# Fitting an antibody to a basic patch on an XRE family regulator

How should a binder meet a surface rich in arginine and lysine? These side chains end in a positive charge but carry it on a long hydrocarbon stem, so a binder can pair with the tip, lie along the stem, or both. Here the problem is posed by a largely helical site on a bacterial transcriptional regulator of the XRE family, and the binder is an antibody Fv.

Target sequence, possibly one domain of the protein: MFNKNMEIESLLKRLGQRLKEARLARNESQALFAERLGLTRQSYSRMEKGSPQTLIGNWIAAGSILGRLDDWKDIFAENEDLFAKYEKKSGKRQRAGTRRNQRK

Starting antibody: VH: QVQLVESGPALVKPTQTLTLTCSFSGFSLTNDEIELSWIRQPPGKALEWLALIEADDDKSYSSSLKTRLTISKDTSKSQVVLTMTNMDPVDTATYYCARLEINLWSGDERFDLWGRGTLVTVSS VL: QPVLTQPPSASGTPGQRVTISCSGSSSYIAKSSISWYQQVPGTAPKLLIYGGSKRASGVPDRFSGSKSATSASLAISGLQSEDEADYYCAAFNDDTPDLAVFGGGTKLTVL

This is the structural model for those sequences.
Amino acid sequence: MFNKNMEIESLLKRLGQRLKEARLARNESQALFAERLGLTRQSYSRMEKGSPQTLIGNWIAAGSILGRLDDWKDIFAENEDLFAKYEKKSGKRQRAGTRRNQRK
Amino acid sequence: QVQLVESGPALVKPTQTLTLTCSFSGFSLTNDEIELSWIRQPPGKALEWLALIEADDDKSYSSSLKTRLTISKDTSKSQVVLTMTNMDPVDTATYYCARLEINLWSGDERFDLWGRGTLVTVSS
Amino acid sequence: QPVLTQPPSASGTPGQRVTISCSGSSSYIAKSSISWYQQVPGTAPKLLIYGGSKRASGVPDRFSGSKSATSASLAISGLQSEDEADYYCAAFNDDTPDLAVFGGGTKLTVL
């Protein structure tokens, strides 16, 4: 039996690590990136370590700075919206004459 | 066994640079929830936090003293070093190395392990 | 720059309960991780309480901590002569210029 808190902790650590990698790819220090978020370097360092104490607004703001705001827009979308999105993607390929395209 | 031991000069003249070494044993600085810090206490006065260093080499300094302080580590020697420039008689204090333990989930932070301290007297 | 205020002294007789306060602004205390340290004269500080109310390993349960809107408190029940020491609160706050701030300390005398 695996503790559900361990799954959440693991996800947060992964999210923090991905944030760290994105910052490093931009050649920005923790101090500089924290300043852009309105955070101290210490608070930002905890965020990169996956602290569950980080306010959700800071994660969303970091996404905006990184050009990844769209990653957050659908997180609690209605099932109908998600279902319609999948059907449209799948249905378009099939309805648009897929029979000849199978040779690709 | 887990311990911290401070070393450095007992006497420093005004304007000189103080260098203190904290030797740690029984744990490593590879855990994101363990950090090392320097704290001082002038005779008969309160504790004052000076600086800390994280496992990934990120550093924090007391806002009032940051222009005079440098913290660094040498993980191969299990040592953390504090340098404080332009010493003055008011800097006479016992200097402590302390381990900061953090629980990232709860947000709890504490100095759970202290060295015995080393007295540094600044006198002409 | 936050300031933590403690009474400079406190006293009690063996067996009594004493409390030591640690005051600051309500936003600072409420948003900080609070810890308490005991310092017997001539020795290094020793952790008693962290997270406002959690006892460190090996600390007797007669030591307890609590927080209210603007202060934190250390309580010592069943006061003993070896409890005569200096007591410091500390606040950890990642959102302020200084990561850790100590109170001025309280000298506890056991009468």

All structures and binding outcomes here come from computation, not experiment. Residues are numbered sequentially along each chain, without an antibody numbering scheme.

In the starting model, heavy Glu35, Glu54, Asp58 and Glu109 and light Asp94 form salt bridges with a cluster made of target Arg41, Arg46 and Lys49. Heavy Trp105 lies against target Ile8, Glu9, Leu12 and Pro52. Each candidate makes one edit to the current lead, which at first is this starting antibody.

## Candidate 1: heavy S106E

Heavy Ser106, in CDR-H3, only grazes target Gln53. What does a negatively charged glutamate do here?

Result: Predicted binding is about the same, and serine stays. Glutamate also just brushes Gln53, apparently finding no partner for its charge.

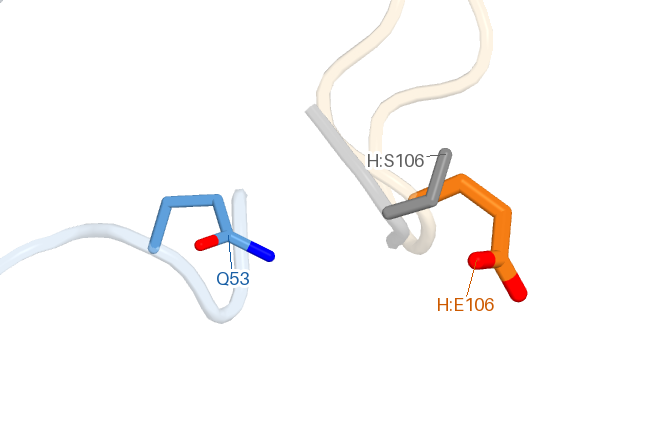
Heavy S106E beside target Gln53, with the old side chain in gray, the new one in orange and the target in blue. Dashes in these pictures mark polar contacts in a single prediction; only those that persist from model to model count as bonds in the text.

## Candidate 2: light L99Y

Light Leu99, in CDR-L3, rests against target Gln42. How does a larger, aromatic tyrosine fare?

Result: The candidate comes out behind in the prediction and is set aside. It cannot be placed reliably on the target, so crowding by the ring is only a possible explanation.

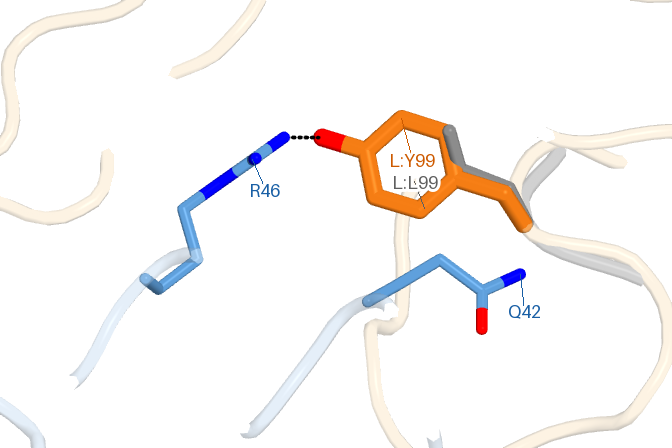
Light L99Y with target Gln42 and Arg46.

## Candidate 3: heavy L104W

In CDR-H3, heavy Leu104 lies against target Lys49. What happens when it becomes tryptophan?

Result: Predicted binding is far weaker, so leucine remains. The model offers no trustworthy arrangement for this variant. The rigid double ring may be too large for the space.

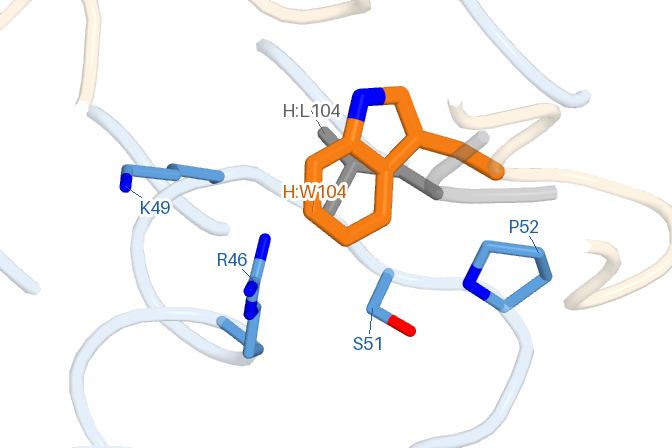
Heavy L104W with target Arg46, Lys49, Ser51 and Pro52.

## Candidate 4: light D94L

Light Asp94, in CDR-L3, forms a salt bridge with target Arg46, sits against Gln42, Ser43 and Arg46, and has backbone hydrogen bonds with Thr40 and Ser43. What follows from trading its charge for a nonpolar leucine?

Result: The modelled interface improves, and this candidate becomes the current lead. Leucine keeps the packing and the Thr40 bond but gives up the salt bridge, and light residues 94 and 95 lose their bonds to target Ser43. Elsewhere, heavy Ile102 now meets target Arg46, heavy Leu104 meets target Ser51, and light Pro97 gains a backbone hydrogen bond with target Gln42. Nonpolar packing and these adjustments seem to outweigh the lost charge pair, perhaps because heavy Glu109 already pairs with Arg46.

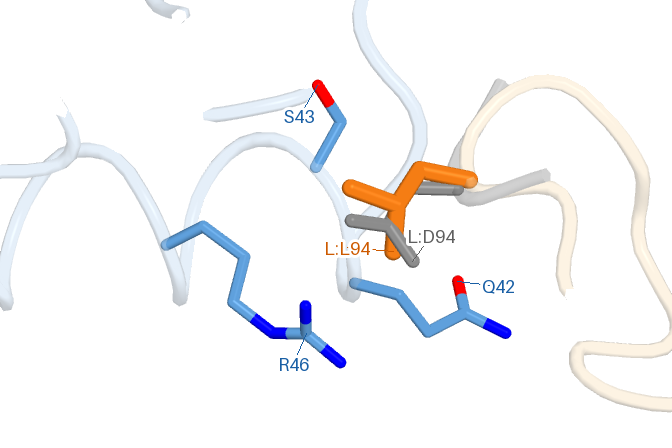
Light D94L with target Gln42, Ser43 and Arg46.

## Candidate 5: heavy D32R

Heavy Asp32, in CDR-H1, touches target Lys49 and shares a backbone hydrogen bond with it. Does reversing the charge with arginine matter?

Result: The edit is predicted to be harmless but brings no clear gain, and it is not kept. Arginine still touches Lys49 and hydrogen-bonds to the backbone of target Glu48. The aspartate has no salt bridge to lose, which may explain the tolerance.

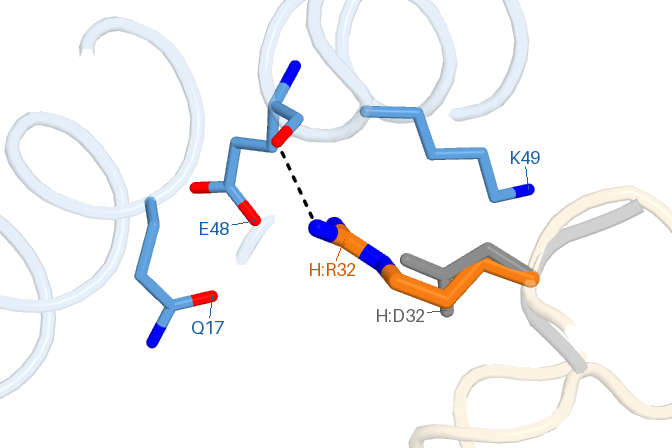
Heavy D32R with target Gln17, Glu48 and Lys49.

## Candidate 6: heavy G107F

Heavy Gly107, in CDR-H3, hardly reaches target Gln53. What does adding a phenylalanine ring do?

Result: The prediction is essentially level, and glycine stays. The ring only skims target Arg46, while some contacts with target Gln42 and Lys49 disappear elsewhere. It seems to find little surface to cover.

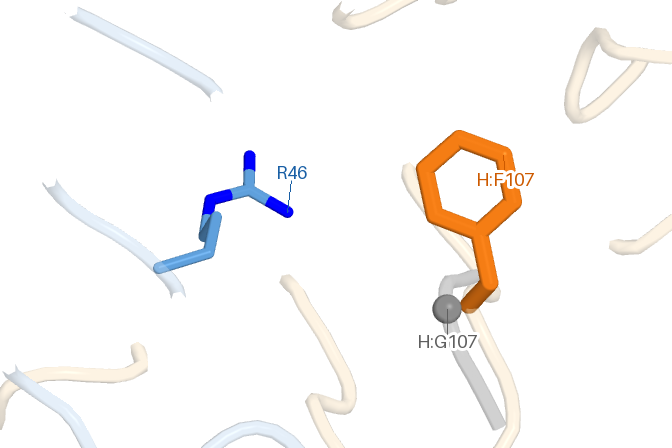
Heavy G107F with target Arg46.

## Candidate 7: heavy S106T

Heavy Ser106 still has only glancing contact with target Gln53. How does threonine, which keeps the hydroxyl and adds a methyl group, compare?

Result: Expected binding hardly moves, and the current lead stands. Threonine is as marginal to Gln53 as serine and glutamate, suggesting that this side chain contributes little.

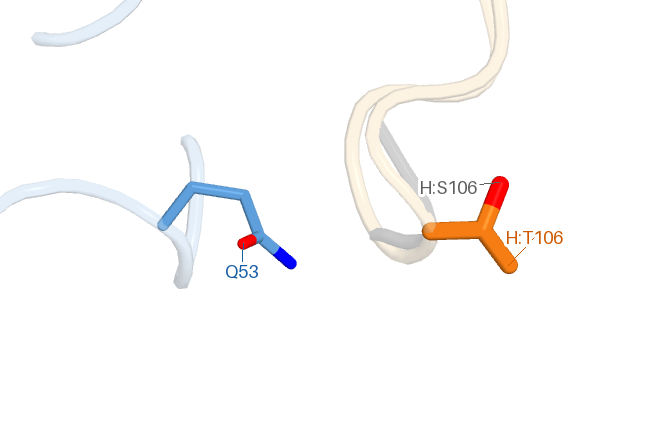
Heavy S106T with target Gln53.

## Candidate 8: heavy D32Q

Heavy Asp32 meets target Lys49 through packing and a backbone hydrogen bond. What if it becomes a neutral glutamine?

Result: The candidate roughly ties in the prediction and is not adopted. Both contacts persist. Negative, positive and neutral residues fare alike here, so charge appears unimportant.

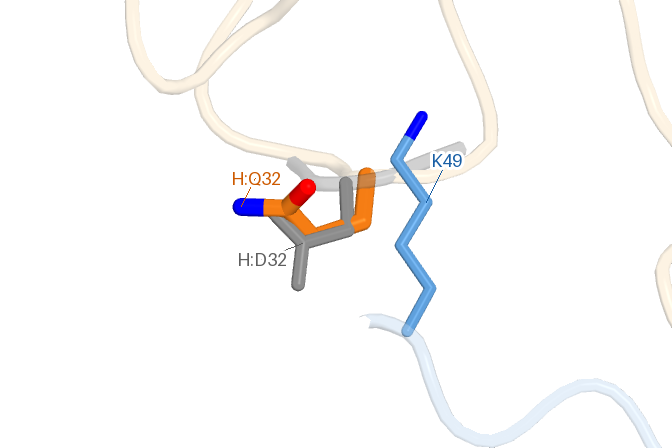
Heavy D32Q with target Lys49.

## Candidate 9: heavy I102G

Heavy Ile102, in CDR-H3, leans on target Arg46. What is the effect of glycine, which has no side chain?

Result: The edit is expected to hurt badly and is dropped. No dependable pose emerges. Lost packing against Arg46 or a floppier loop could each be responsible.

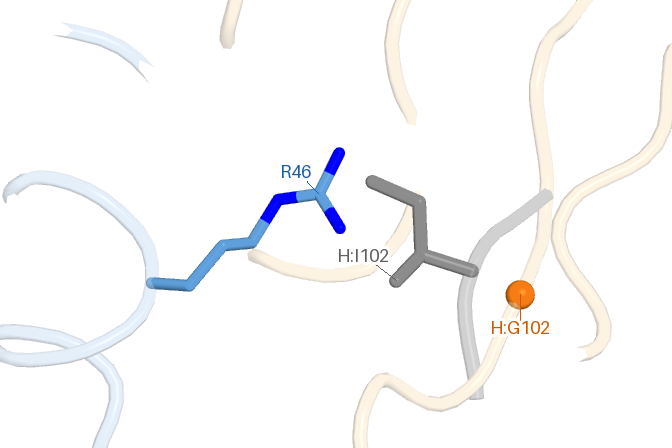
Heavy I102G near target Arg46, with the variant laid onto the earlier design's pose.

## Candidate 10: heavy L104F

Heavy Leu104 now nestles against target Lys49 and Ser51, with a backbone hydrogen bond to Ser51. How does phenylalanine, also nonpolar but flat, fare?

Result: Predicted binding is weaker, and leucine is retained. The ring contacts target Arg46 and Lys49 but leaves Ser51. Salt bridges also shift, with heavy Glu35 losing Lys49 and heavy Asp56 moving to it from target Lys20. Together with tryptophan, this suggests that aromatic bulk fits poorly here.

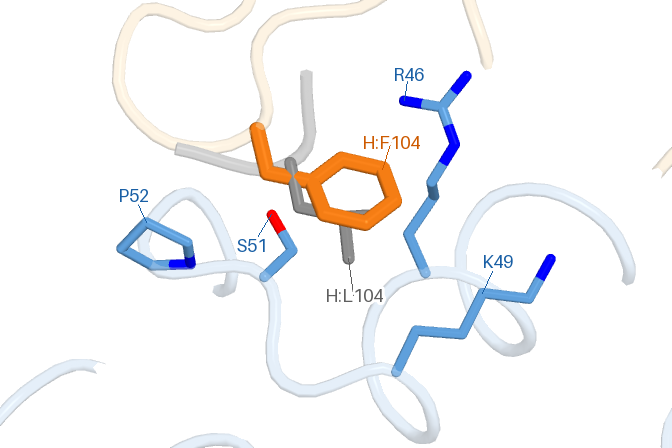
Heavy L104F with target Arg46, Lys49, Ser51 and Pro52.

## Candidate 11: heavy E109Y

Heavy Glu109, in CDR-H3, forms a salt bridge with target Arg46. What happens with tyrosine in its place?

Result: The modelled interface deteriorates, so glutamate stays. Tyrosine hydrogen-bonds to Arg46, and heavy Ile102 loses its contact with that arginine. A neutral hydroxyl is probably a poor substitute for the charge, even though new salt bridges form elsewhere.

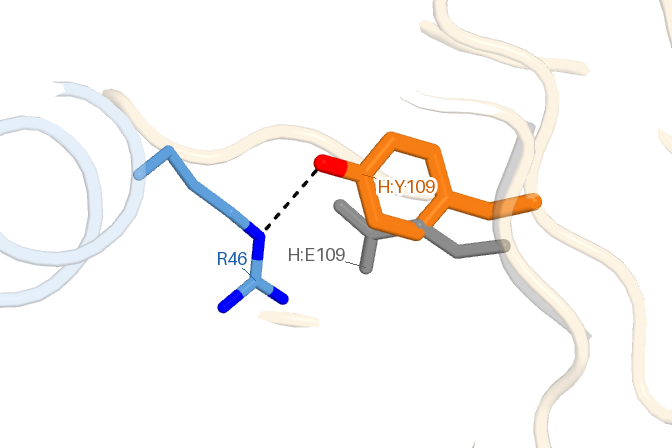
Heavy E109Y with target Arg46.

## Candidate 12: light L94Q

Light Leu94 covers target Gln42, Ser43 and Arg46 and has a backbone hydrogen bond with Thr40. How does polar, uncharged glutamine compare?

Result: It falls behind the current lead in the prediction and is discarded. Glutamine keeps the other contacts but loses Gln42, and heavy Leu104 no longer packs against target Ser51. Since leucine outdoes both aspartate and glutamine, its nonpolar surface probably matters more than the mere absence of charge.

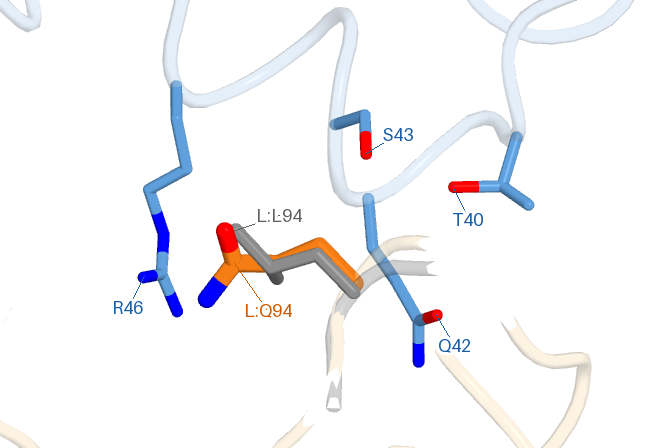
Light L94Q with target Thr40, Gln42, Ser43 and Arg46.

## Candidate 13: heavy E109G

Heavy Glu109 pairs its charge with target Arg46. What follows from replacing it with glycine?

Result: Computed binding is much weaker, and the edit is rejected. Glycine makes no lasting contact with the target. Heavy Glu54 picks up Arg46, but heavy Asp32 and Glu35 lose target Lys49. The order of glutamate, tyrosine and glycine fits a salt bridge being worth more here than a hydrogen bond, and either more than nothing.

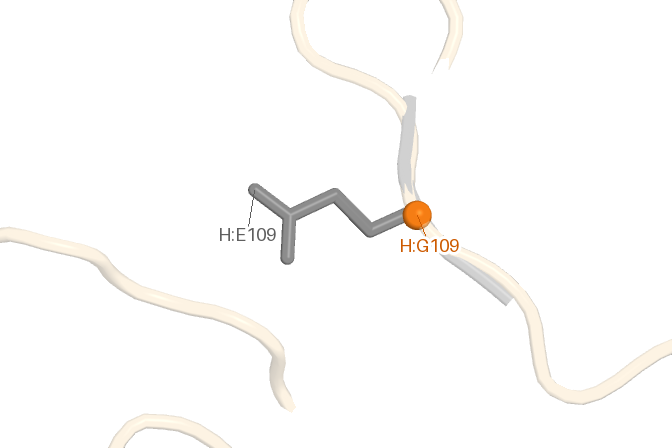
Heavy E109G, with the old binder laid onto the new pose and no target residue near enough to draw.

## Candidate 14: heavy E54T

Heavy Glu54, in CDR-H2, forms salt bridges with target Arg41 and Lys49 and a hydrogen bond with Ser45. What does a short, neutral threonine do?

Result: The edit is predicted to be harmful and is not carried forward. Threonine only grazes Lys49. Heavy Asp58 takes up Arg41 and Ser45, but apparently cannot make up for glutamate's reach and charge.

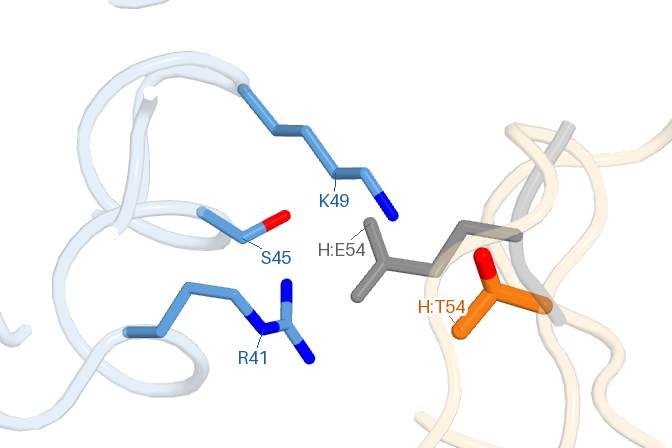
Heavy E54T with target Arg41, Ser45 and Lys49.

## Candidate 15: heavy E35T

Heavy Glu35, in CDR-H1, also forms a salt bridge with target Lys49. How does threonine fare at this position?

Result: Modelled binding weakens, leaving the current lead in place. Threonine has no stable target contact, and heavy Glu54 loses its bridge to target Arg41. Heavy Asp56 gains one to Lys49, which suggests that the acids around this lysine are not interchangeable.

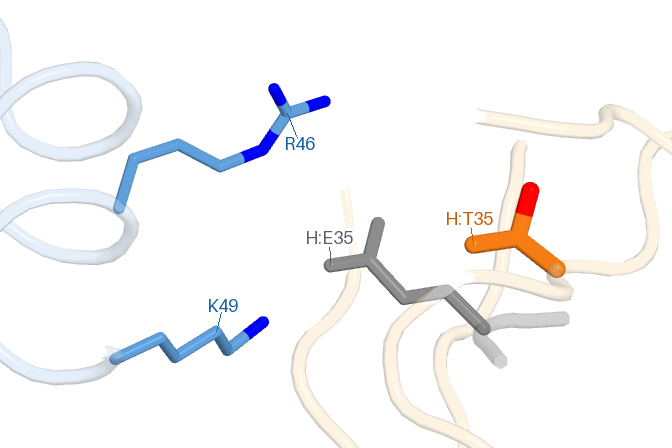
Heavy E35T with target Arg46 and Lys49.

## Candidate 16: heavy L104G

Heavy Leu104 lies against target Lys49 and Ser51 and has a backbone hydrogen bond with the latter. What if it shrinks to glycine?

Result: The candidate comes out far behind in the prediction and is dropped. Glycine merely brushes target Ser51 and Pro52, and new light-chain hydrogen bonds to target Ser43 do not compensate. With larger and smaller residues both disfavored, leucine's size and shape appear to suit this spot.

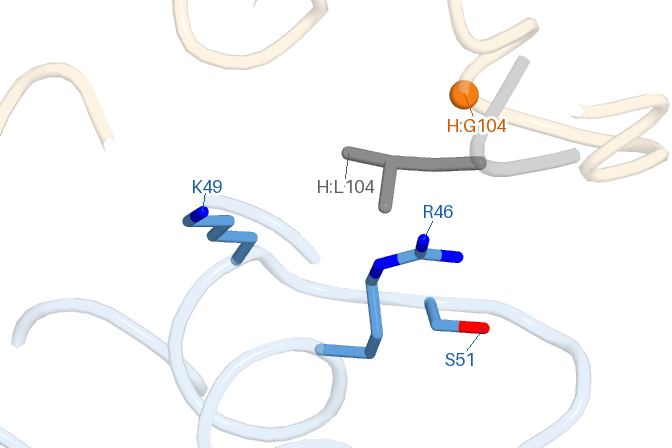
Heavy L104G with target Arg46, Lys49 and Ser51.

## Candidate 17: heavy K59R

Heavy Lys59, in CDR-H2, has a backbone hydrogen bond with target Arg41. Does arginine, another positive residue, change anything?

Result: Predicted binding is effectively unchanged, and lysine stays. The same bond remains, plausibly because it depends little on the side chain.

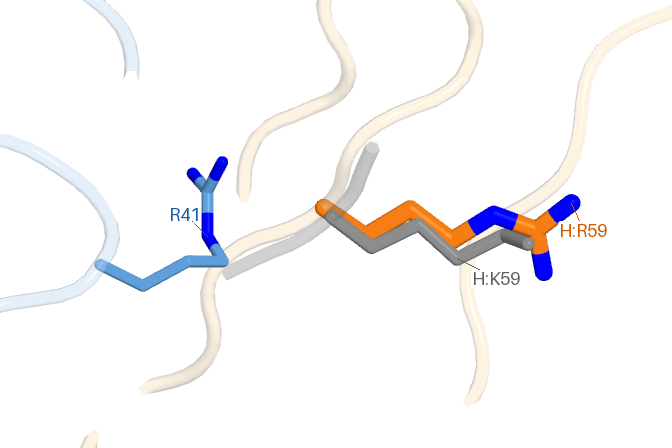
Heavy K59R with target Arg41.

## Candidate 18: heavy D58Q

In the current lead, heavy Asp58 of CDR-H2 touches target Gln30 and hydrogen-bonds to it. What does a longer, neutral glutamine do?

Result: Predicted binding is stronger, and the candidate becomes the current lead. Glutamine rests against Gln30 without the hydrogen bond. Heavy Glu109 adds packing against target Arg46, while some contacts with target Gln42 and Lys49 lapse. These contacts do not readily explain the gain. One possibility is that Asp58, no longer paired with target Arg41 as it is at the start, costs more to withdraw from water than a neutral amide does.

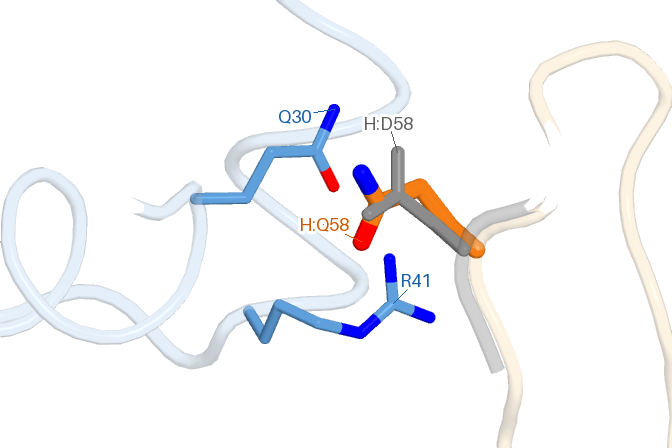
Heavy D58Q with target Gln30 and Arg41.

## The design with light D94L and heavy D58Q

The best design overall is candidate 18, which carries light D94L and heavy D58Q. It comes out far ahead of the starting antibody in the prediction, although its interface is modelled with only moderate confidence.

Final antibody: VH: QVQLVESGPALVKPTQTLTLTCSFSGFSLTNDEIELSWIRQPPGKALEWLALIEADDQKSYSSSLKTRLTISKDTSKSQVVLTMTNMDPVDTATYYCARLEINLWSGDERFDLWGRGTLVTVSS VL: QPVLTQPPSASGTPGQRVTISCSGSSSYIAKSSISWYQQVPGTAPKLLIYGGSKRASGVPDRFSGSKSATSASLAISGLQSEDEADYYCAAFNLDTPDLAVFGGGTKLTVL

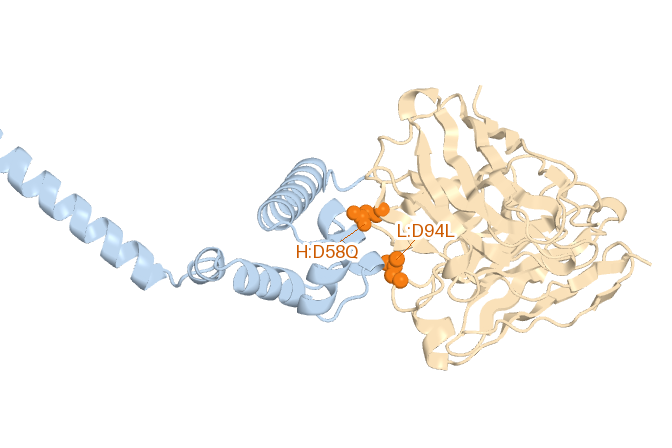
The whole final complex, with the target in pale blue, the binder in pale orange and the side chains changed by light D94L and heavy D58Q as orange spheres.

## What this target wants from a binder

The predictions favor long acidic side chains where they reach the target's positive charges: heavy Glu35 for Lys49, heavy Glu54 for Arg41 and Lys49, and heavy Glu109 for Arg46.

They also favor branched, nonpolar side chains beside those charges: light Leu94 against target Gln42, Ser43 and Arg46, heavy Ile102 against Arg46, heavy Leu104 against Lys49 and Ser51, and light Leu99 against Gln42. Heavy Trp105 contacts target Ile8, Glu9 and Pro52, but no edit tests its contribution.

More negative charge is not always favored, since leucine at light 94 and glutamine at heavy 58 are both preferred to aspartate. Heavy 32, 59, 106 and 107 tolerate the edits tried without clear benefit.

The predictions argue against aromatic bulk at heavy 104 or light 99, polar residues at light 94, glycine at heavy 102, 104 or 109, and giving up the paired glutamates.